A tyrosine on a loop, next to a helix bearing a second tyrosine, marks this site on the regulatory protein RecX from the Microgenomates group. The binder is a nanobody. All structures here are computed, and the verdicts rest on predictions about the interface, with no affinity ever measured.

Target sequence: MNSTHELLLVDAYRLLSRRPQSEKELRTKFQQYGYKKKIEDLLDNINYVVEQLKKEEYIDDKKFADWYVSQRQDFRPRSKRRLTVELTQKGISDEIIEIALEGYNEELVLKKLIEKKKEGYSTEELINYLLGQGFPYDLIKTVL

Starting nanobody: EVQLVESGGGLVQAGGSLRLSCVASGITSLSGRMAWYRQPPGNERDWVATILKDFIYYADSVKGRFTVSRDNAKNTLYLQMNSLEPEDTATYYCWDFFLNIWGQGTLVTVSS

Here is the predicted structure of the unmutated complex.
């Protein structure tokens, strides 16, 4: 393992210490870091380090997606539509996203969000807000 | 099957110390990546510290006051908390990344 691989690994471990990272997130951060440091053969070095992290299971997009969905349940309620967009942006495949959302209770999440927002909104304003957050109209009508 | 059980929480005065334990059962050795999180009353779970391979990382708010260690013979992860402040009041959880499991938590209350 050369000194460039060691630099990337040390940075990866620092990022991974705070929370899971998707493969795309990590590659993006490595590209930015390596560009600033003018690392030669950057793509090859990134590929090597990422493959080592995958072999050691320190990055795993399936585990990332499961973690991501579970964290959104209590902190920032999201519609399934919004979660799909966010996970796609993180580089998670459609198949993994579908599996990660199988047990997601969107109705419960919607009720939590309504409780947070209902004061200060008319019913029409609340419906428009919830539609803008990606909740299906039929579900909104069921809960309200 | 595999369980994490935290203990060592309690009531302590500001400036005091506590040592939390996280005992892993149902496995032969501790995972190479484990963390401590805490959830203050009415708030979200916050990251506190992580042990990853031979490296230990701390949140800025606890750096210098908290120390993570482990005893592989006892399958136990420790969090030594010194110079405790009222804002350290929370339920503390240990988390195993590879198994994606949490313990039940242990409450720490720091009074002024």
């Amino acid at each position: 393992m050369n000194s460039t691989h060691e630099l990337l690994l040390v940075d990866a471990y620092r990022l991974l210490s705070r929370r899971p990272q998707s493969e795309k997130e990590l590659r993006t951060k490595f590209q930015q870091y390596g560009y600033k440091k003018k690392i030669e053969d950057l793509l090859d070095n990134i590929n090597y380090v990422v493959e080592q992290l995958k072999k050691e299971e320190y990055i795993d997009d399936k585990k990332f997606a499961d973690w991501y969905v579970s964290q959104r349940q209590d902190f920032r309620p999201r519609s399934k539509r919004r979660l799909t967009v966010e996970l796609t942006q993180k580089g998670i495949s459609d198949e993994i996203i579908e599996i990660a959302l199988e047990g997601y209770n969107e109705e419960l999440v919607l009720k939590k969000l309504i409780e947070k927002k209902k004061e200060g909104y008319s019913t029409e304003e609340l419906i428009n807000y919830l539609l803008g957050q990606g909740f299906p109209y039929d579900l909104i009508k069921t809960v309200l | 099957e595999v369980q994490l059980v935290e203990s060592g929480g309690g009531l302590v005065q500001a400036g005091g110390s506590l040592r939390l334990s996280c005992v892993a059962s149902g496995i032969t050795s501790l995972s190479g990546r484990m963390a401590w999180y805490r959830q203050p009353p009415g708030n979200e779970r916050d990251w506190v510290a992580t042990i990853l391979k031979d490296f230990i990382y701390y949140a800025d708010s606890v750096k210098g006051r908290f120390t993570v260690s482990r005893d592989n013979a006892k399958n136990t992860l420790y969090l030594q908390m010194n110079s405790l402040e009222p804002e350290d009041t929370a339920t503390y959880y240990c988390w195993d990344f590879f198994l994606n499991i949490w313990g039940q938590g242990t409450l720490v209350t720091v009074s002024s």

Numbering runs sequentially along each chain and follows no antibody scheme. The target's loop tyrosine is Y58, and its helix presents Y13, R14, L16, S17 and R18. The nanobody initially lays CDR2 along that helix, reaches target L16 and Y58 with R33 of CDR1, and sets CDR3 against target P20, E57, Y58, K63 and W67. Every mutation is in the nanobody, and each mutant is compared with the parent sequence, meaning the best design so far.

Y57→S, in CDR2, makes the nanobody less likely to bind, by the model. The tyrosine lies against target Y13, R14 and S17, whereas serine only grazes S17. Binder F55 picks up contact with target R14, but apparently does not make up for the helix surface left uncovered.

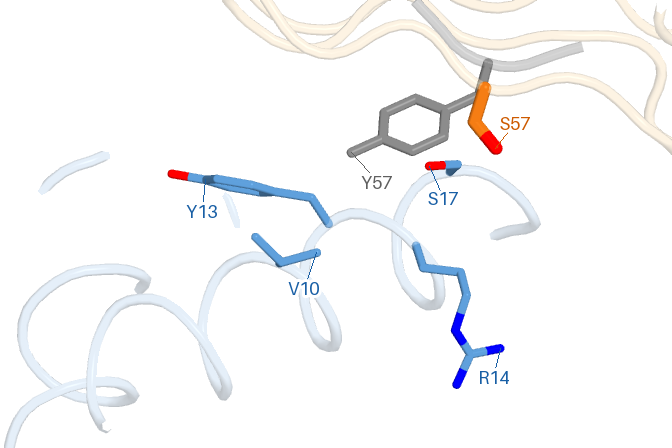
Y57→S is shown near target V10, Y13, R14 and S17, with the old side chain in gray, the new one in orange and target residues in blue. In every panel, a dashed line is a polar contact in that particular model; only those that persist from model to model count as bonds in the text.

F98→A, in CDR3, gives a mutant that the model finds more likely to bind. Alanine gives up the ring's packing against target E57 and Y58 but keeps the backbone hydrogen bond to target K63, and binder N100 now meets target W67. The backbone may be what matters here, with a small side chain letting the loop settle. This mutant becomes the parent sequence.

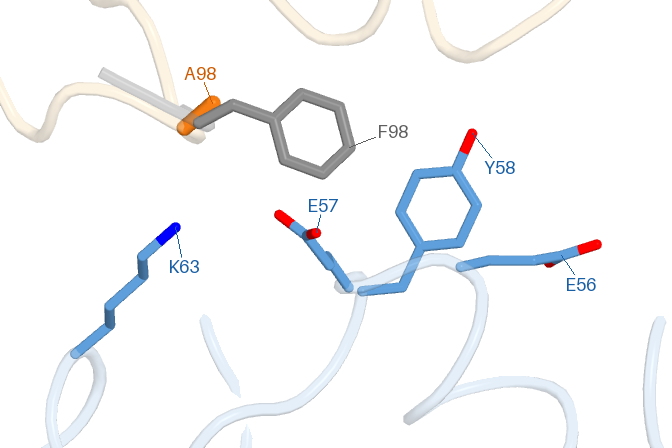
F98→A is shown with target E56, E57, Y58 and K63.

With F55→M in CDR2, predicted binding is about as likely as before. Both side chains rest on target Y13, which suggests that a flexible hydrophobic chain can stand in for the ring. The parent sequence keeps F55.

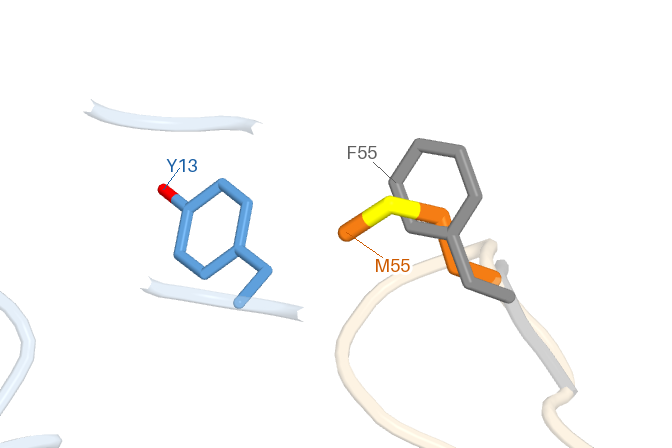
F55→M is drawn beside target Y13.

Y57→R + N100→S changes CDR2 and CDR3 together, and the modelled chance of binding falls. Arginine retains contact with target S17 but not Y13 or R14, while serine leaves target W67 and only brushes K63 and D66. Binder K53 also loses target Y13, and binder W95 loses target P20. With packing thinned in both regions, neither mutation can be singled out.

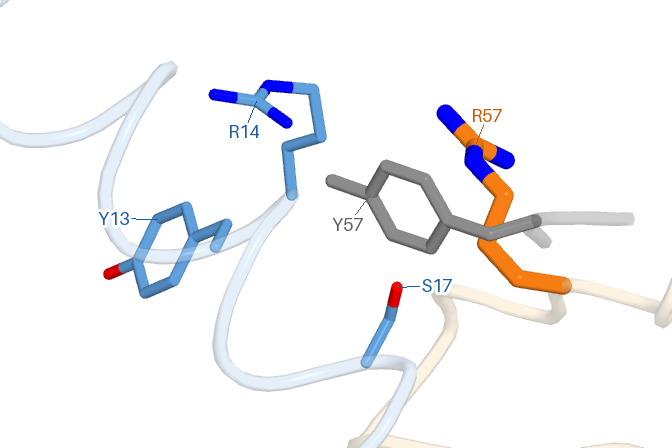
Y57→R appears with target Y13, R14 and S17.

The CDR2 mutant K53→G + F55→I is far less likely to bind, by the model. Lysine hydrogen-bonds to target Y13, lies against Y13 and Y58, and forms a salt bridge with E56, while phenylalanine also covers Y13. Neither replacement holds a steady contact. The losses spread to binder R33, L52 and Y57, so the pair probably loosens the fit well beyond its own positions.

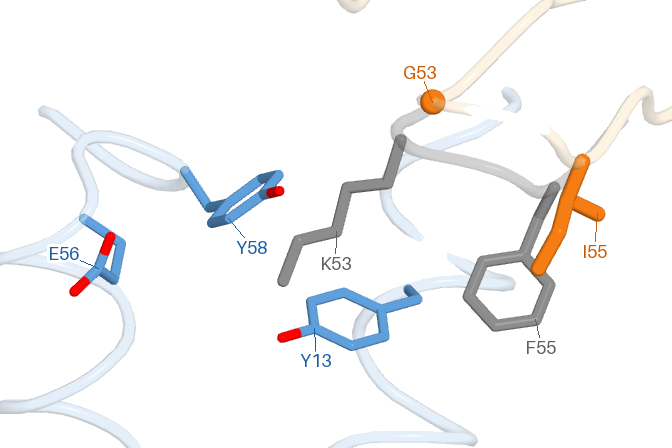
K53→G + F55→I is shown with target Y13, E56 and Y58.

Pairing R33→K in CDR1 with F55→Y in CDR2 lowers the predicted likelihood of binding. Lysine preserves the positive charge and the hydrogen bond to the backbone of target L16, but loses the bond to the Y58 backbone and the packing on both residues. The new tyrosine fails to stay on target Y13. Arginine's broad, flat end may matter more than its charge, though either mutation could be responsible.

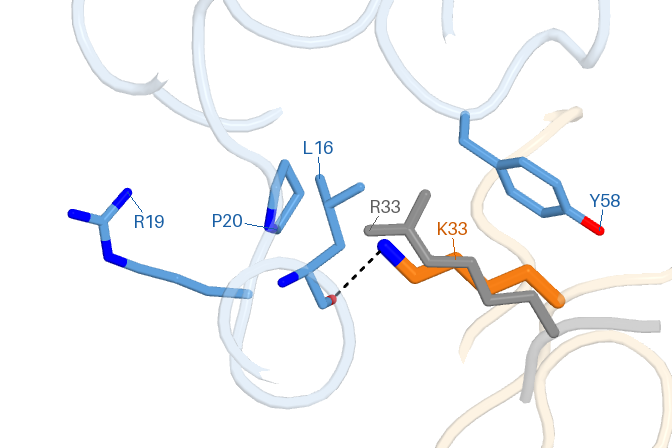
R33→K is drawn among target L16, R19, P20 and Y58.

F97→Y, in CDR3, leaves the nanobody about as likely to bind, by the model. The ring stays on target P20 and trades R19 for K63. Elsewhere, binder K53 loses target Y13 and binder R33 stops packing against target Y58, with no evident net cost. The parent sequence retains F97.

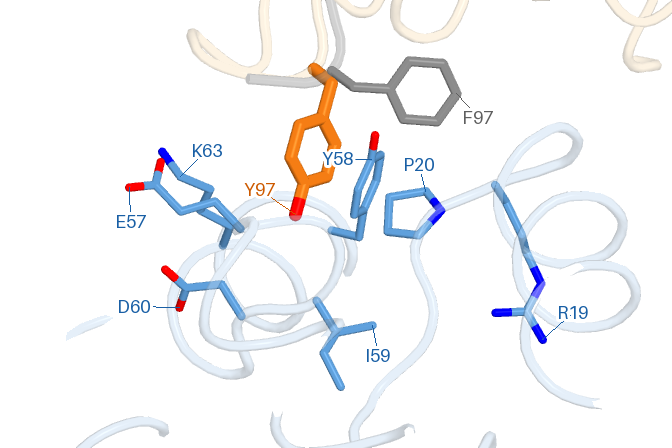
F97→Y is shown with target R19, P20, E57 through D60, and K63.

After R33→F + T50→D, in CDR1 and CDR2, the model rates binding as far less likely. In the parent sequence, these side chains hydrogen-bond to the target backbone, arginine at L16 and Y58 and threonine at S17. The mutant cannot be placed reliably, so any explanation is an inference. Neither a phenylalanine nor a charged aspartate side chain can donate a hydrogen bond, and aspartate may also repel backbone carbonyl oxygens.

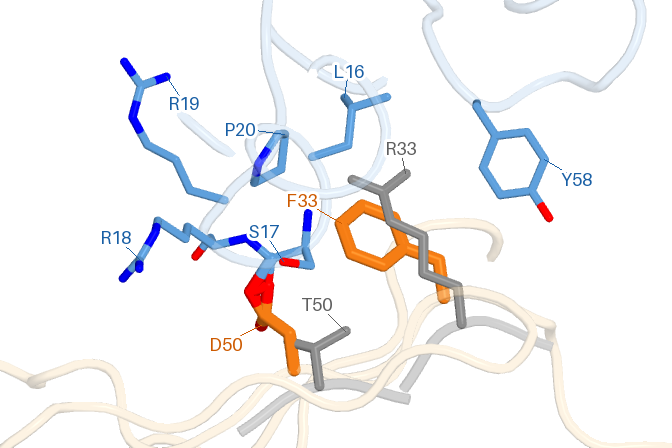
R33→F + T50→D appears with target L16 through P20 and Y58.

Y57→D produces a mutant predicted to be less likely to bind. Aspartate only skims target R14, S17 and R18, forming no salt bridge with either arginine. Binder L52 also slips off target L16, and binder K53 off target Y13. A complementary charge nearby seems insufficient to hold CDR2 against the helix.

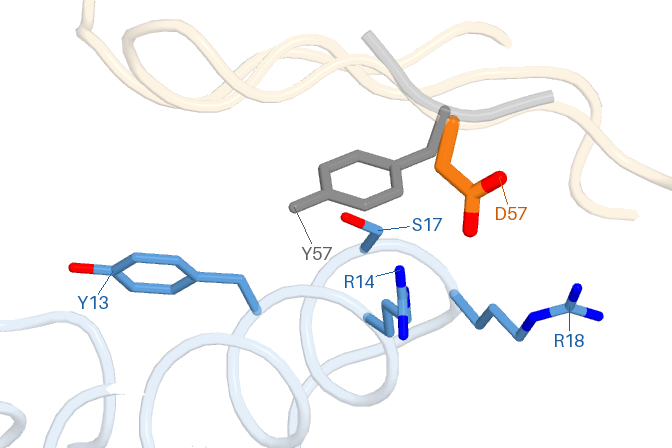
Y57→D is drawn with target Y13, R14, S17 and R18.

L52→H, in CDR2, sharply reduces the computed likelihood of binding. Leucine nestles among target Y13, L16 and Y58, and with histidine no dependable arrangement of the complex emerges. A rigid, polar ring is plausibly a poor match for this hydrophobic patch, where it would shed water without finding good hydrogen-bond partners.

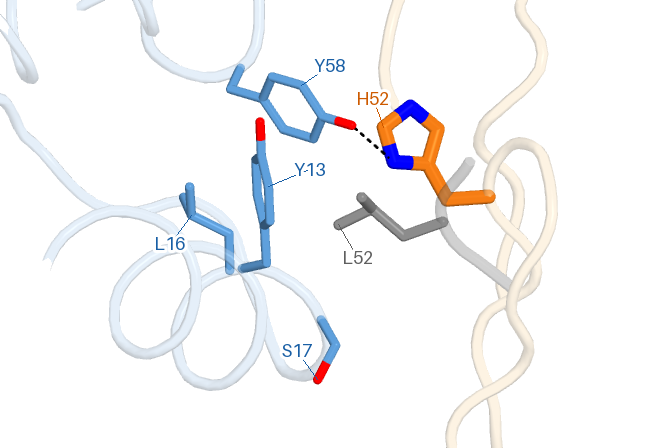
L52→H is shown among target Y13, L16, S17 and Y58.

With Y57→L, the nanobody is far less likely to bind, by the model. There is no trustworthy pose to compare with tyrosine's contacts on target Y13, R14 and S17. Leucine's lack of a polar group may suit the surroundings of S17 poorly, but the contacts do not explain the size of the drop.

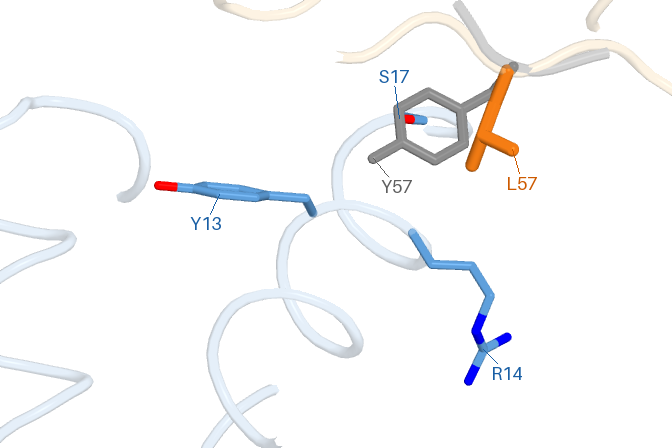
Y57→L appears beside target Y13, R14 and S17.

For R33→L + L52→F, predicted binding is much less likely. Both original side chains press on target L16 and Y58, and the model cannot settle on a placement for the mutant. Leucine cannot reproduce arginine's hydrogen bonds, and phenylalanine may crowd the shared patch, but these effects cannot be separated.

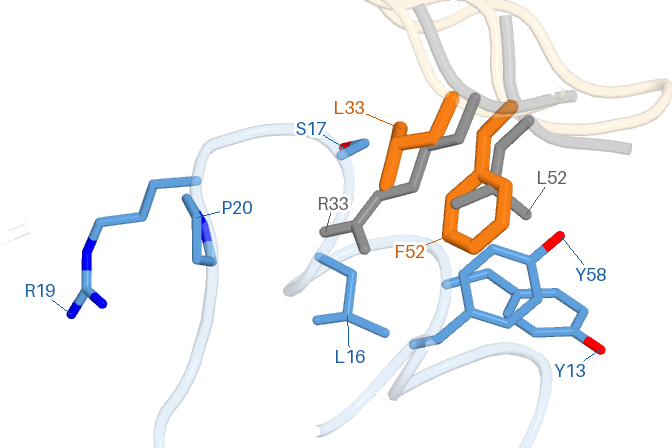
R33→L + L52→F is drawn with target Y13, L16, S17, R19, P20 and Y58.

G32→N + R33→Y, in CDR1, makes binding more likely, by the model. Asparagine reaches target Y58, where glycine has no lasting contact. Tyrosine packs against target L16 and Y58 and keeps the hydrogen bond to the L16 backbone, presumably because, like arginine, it offers a flat surface with a donor at its tip. Binder F97 moves from target R19 onto E57, Y58 and I59, while binder K53 loses its hydrogen bond to target Y13 and binder N100 leaves target W67. The gain belongs to the pair, and both join F98→A in the parent sequence.

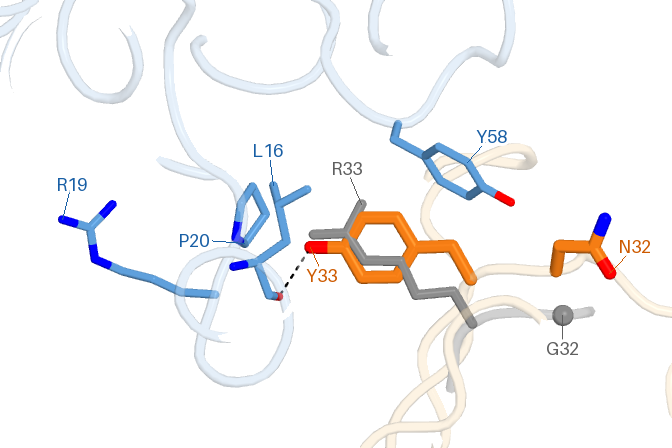
G32→N + R33→Y is shown with target L16, R19, P20 and Y58.

The mutant carrying K53→F + F55→P is modelled as less likely to bind. Both parent residues lean on target Y13. Afterward, phenylalanine only grazes target Y58 and proline scarcely reaches Y13. Uncovering Y13 is a plausible cost, and proline may also constrain the CDR2 turn.

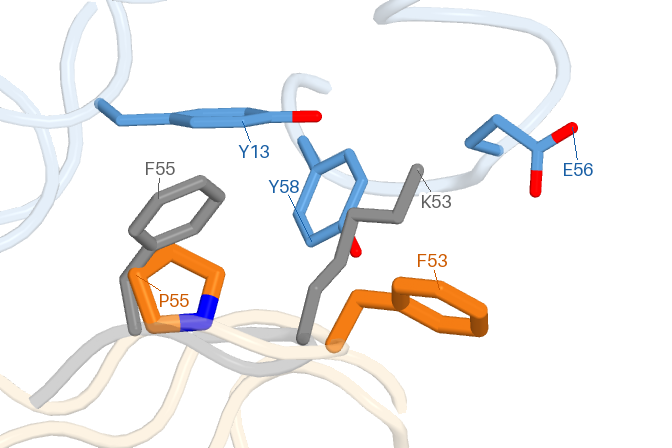
K53→F + F55→P appears with target Y13, E56 and Y58.

L52→V + Y57→N, both in CDR2, yields a nanobody far more likely to bind, by the model. Valine keeps leucine's contacts with target Y13, L16 and Y58 and adds S17, while asparagine releases Y13 but stays on S17. Binder F55 gains target V10, and binder A98 gains target E57. In the framework, Y37 switches its hydrogen bond from the target's R18 backbone to W67, W47 loses its bond to target S17, and Q39 leaves target F75. The smaller side chains may let the whole nanobody reseat, although neither is tested alone. Both are carried forward.

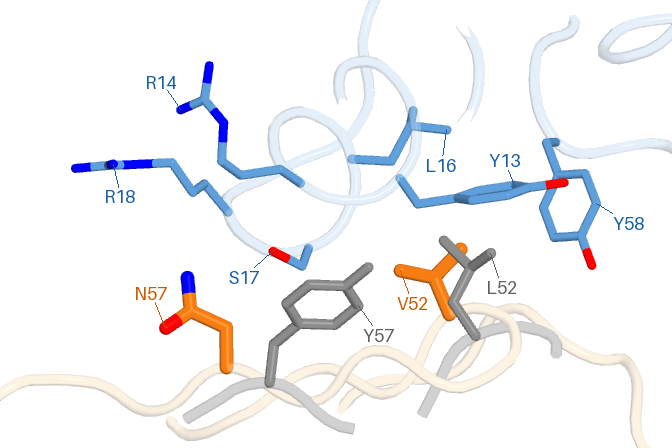
L52→V + Y57→N is drawn with target Y13, R14, L16, S17, R18 and Y58.

The best design overall is G32→N + R33→Y + L52→V + Y57→N + F98→A. Its interface is confidently predicted, and the model finds it far more likely to bind than the starting nanobody.

Final sequence: EVQLVESGGGLVQAGGSLRLSCVASGITSLSNYMAWYRQPPGNERDWVATIVKDFINYADSVKGRFTVSRDNAKNTLYLQMNSLEPEDTATYYCWDFALNIWGQGTLVTVSS

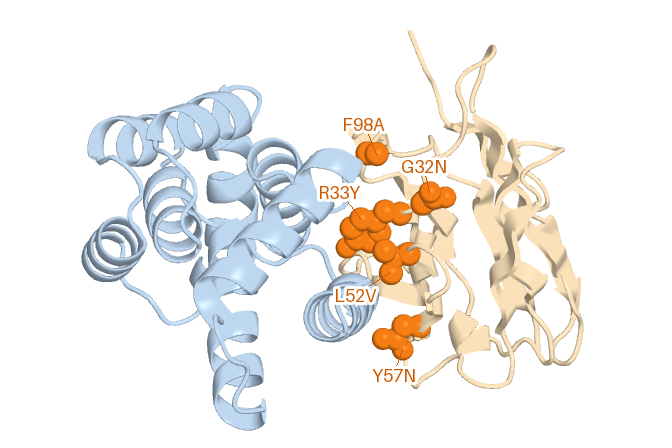
The whole final complex is shown with the target in pale blue, the binder in pale orange and the side chains that differ from the start as orange spheres.

The predictions favor a binder that covers target Y13, L16 and Y58 while hydrogen-bonding to the exposed backbone nearby. At binder position 33, that means a flat side chain with a donor, such as tyrosine paired with N32, while T50 bonds to the backbone of target S17. Position 52 suits a compact aliphatic residue, and positions 53 and 55 need enough reach to cover target Y13, with phenylalanine or methionine serving at 55. Position 57 depends on context: tyrosine beats serine, aspartate and leucine beside L52, yet asparagine paired with V52 does best.

In CDR3, the favored design sets W95 on target P20 and W67, F97 along the target's E57 to D60 loop, and a small residue at 98 whose backbone bonds to target K63. Polar links complete the interface, from binder Y37, Q39, E44 and N100 to target W67, D74, R76 and D66, respectively. The predictions argue against histidine at 52 and leucine at 57 and, less certainly because the mutations come in pairs, against extra bulk at 52, removing the donors at 33 and 50, or withdrawing both 53 and 55 from target Y13.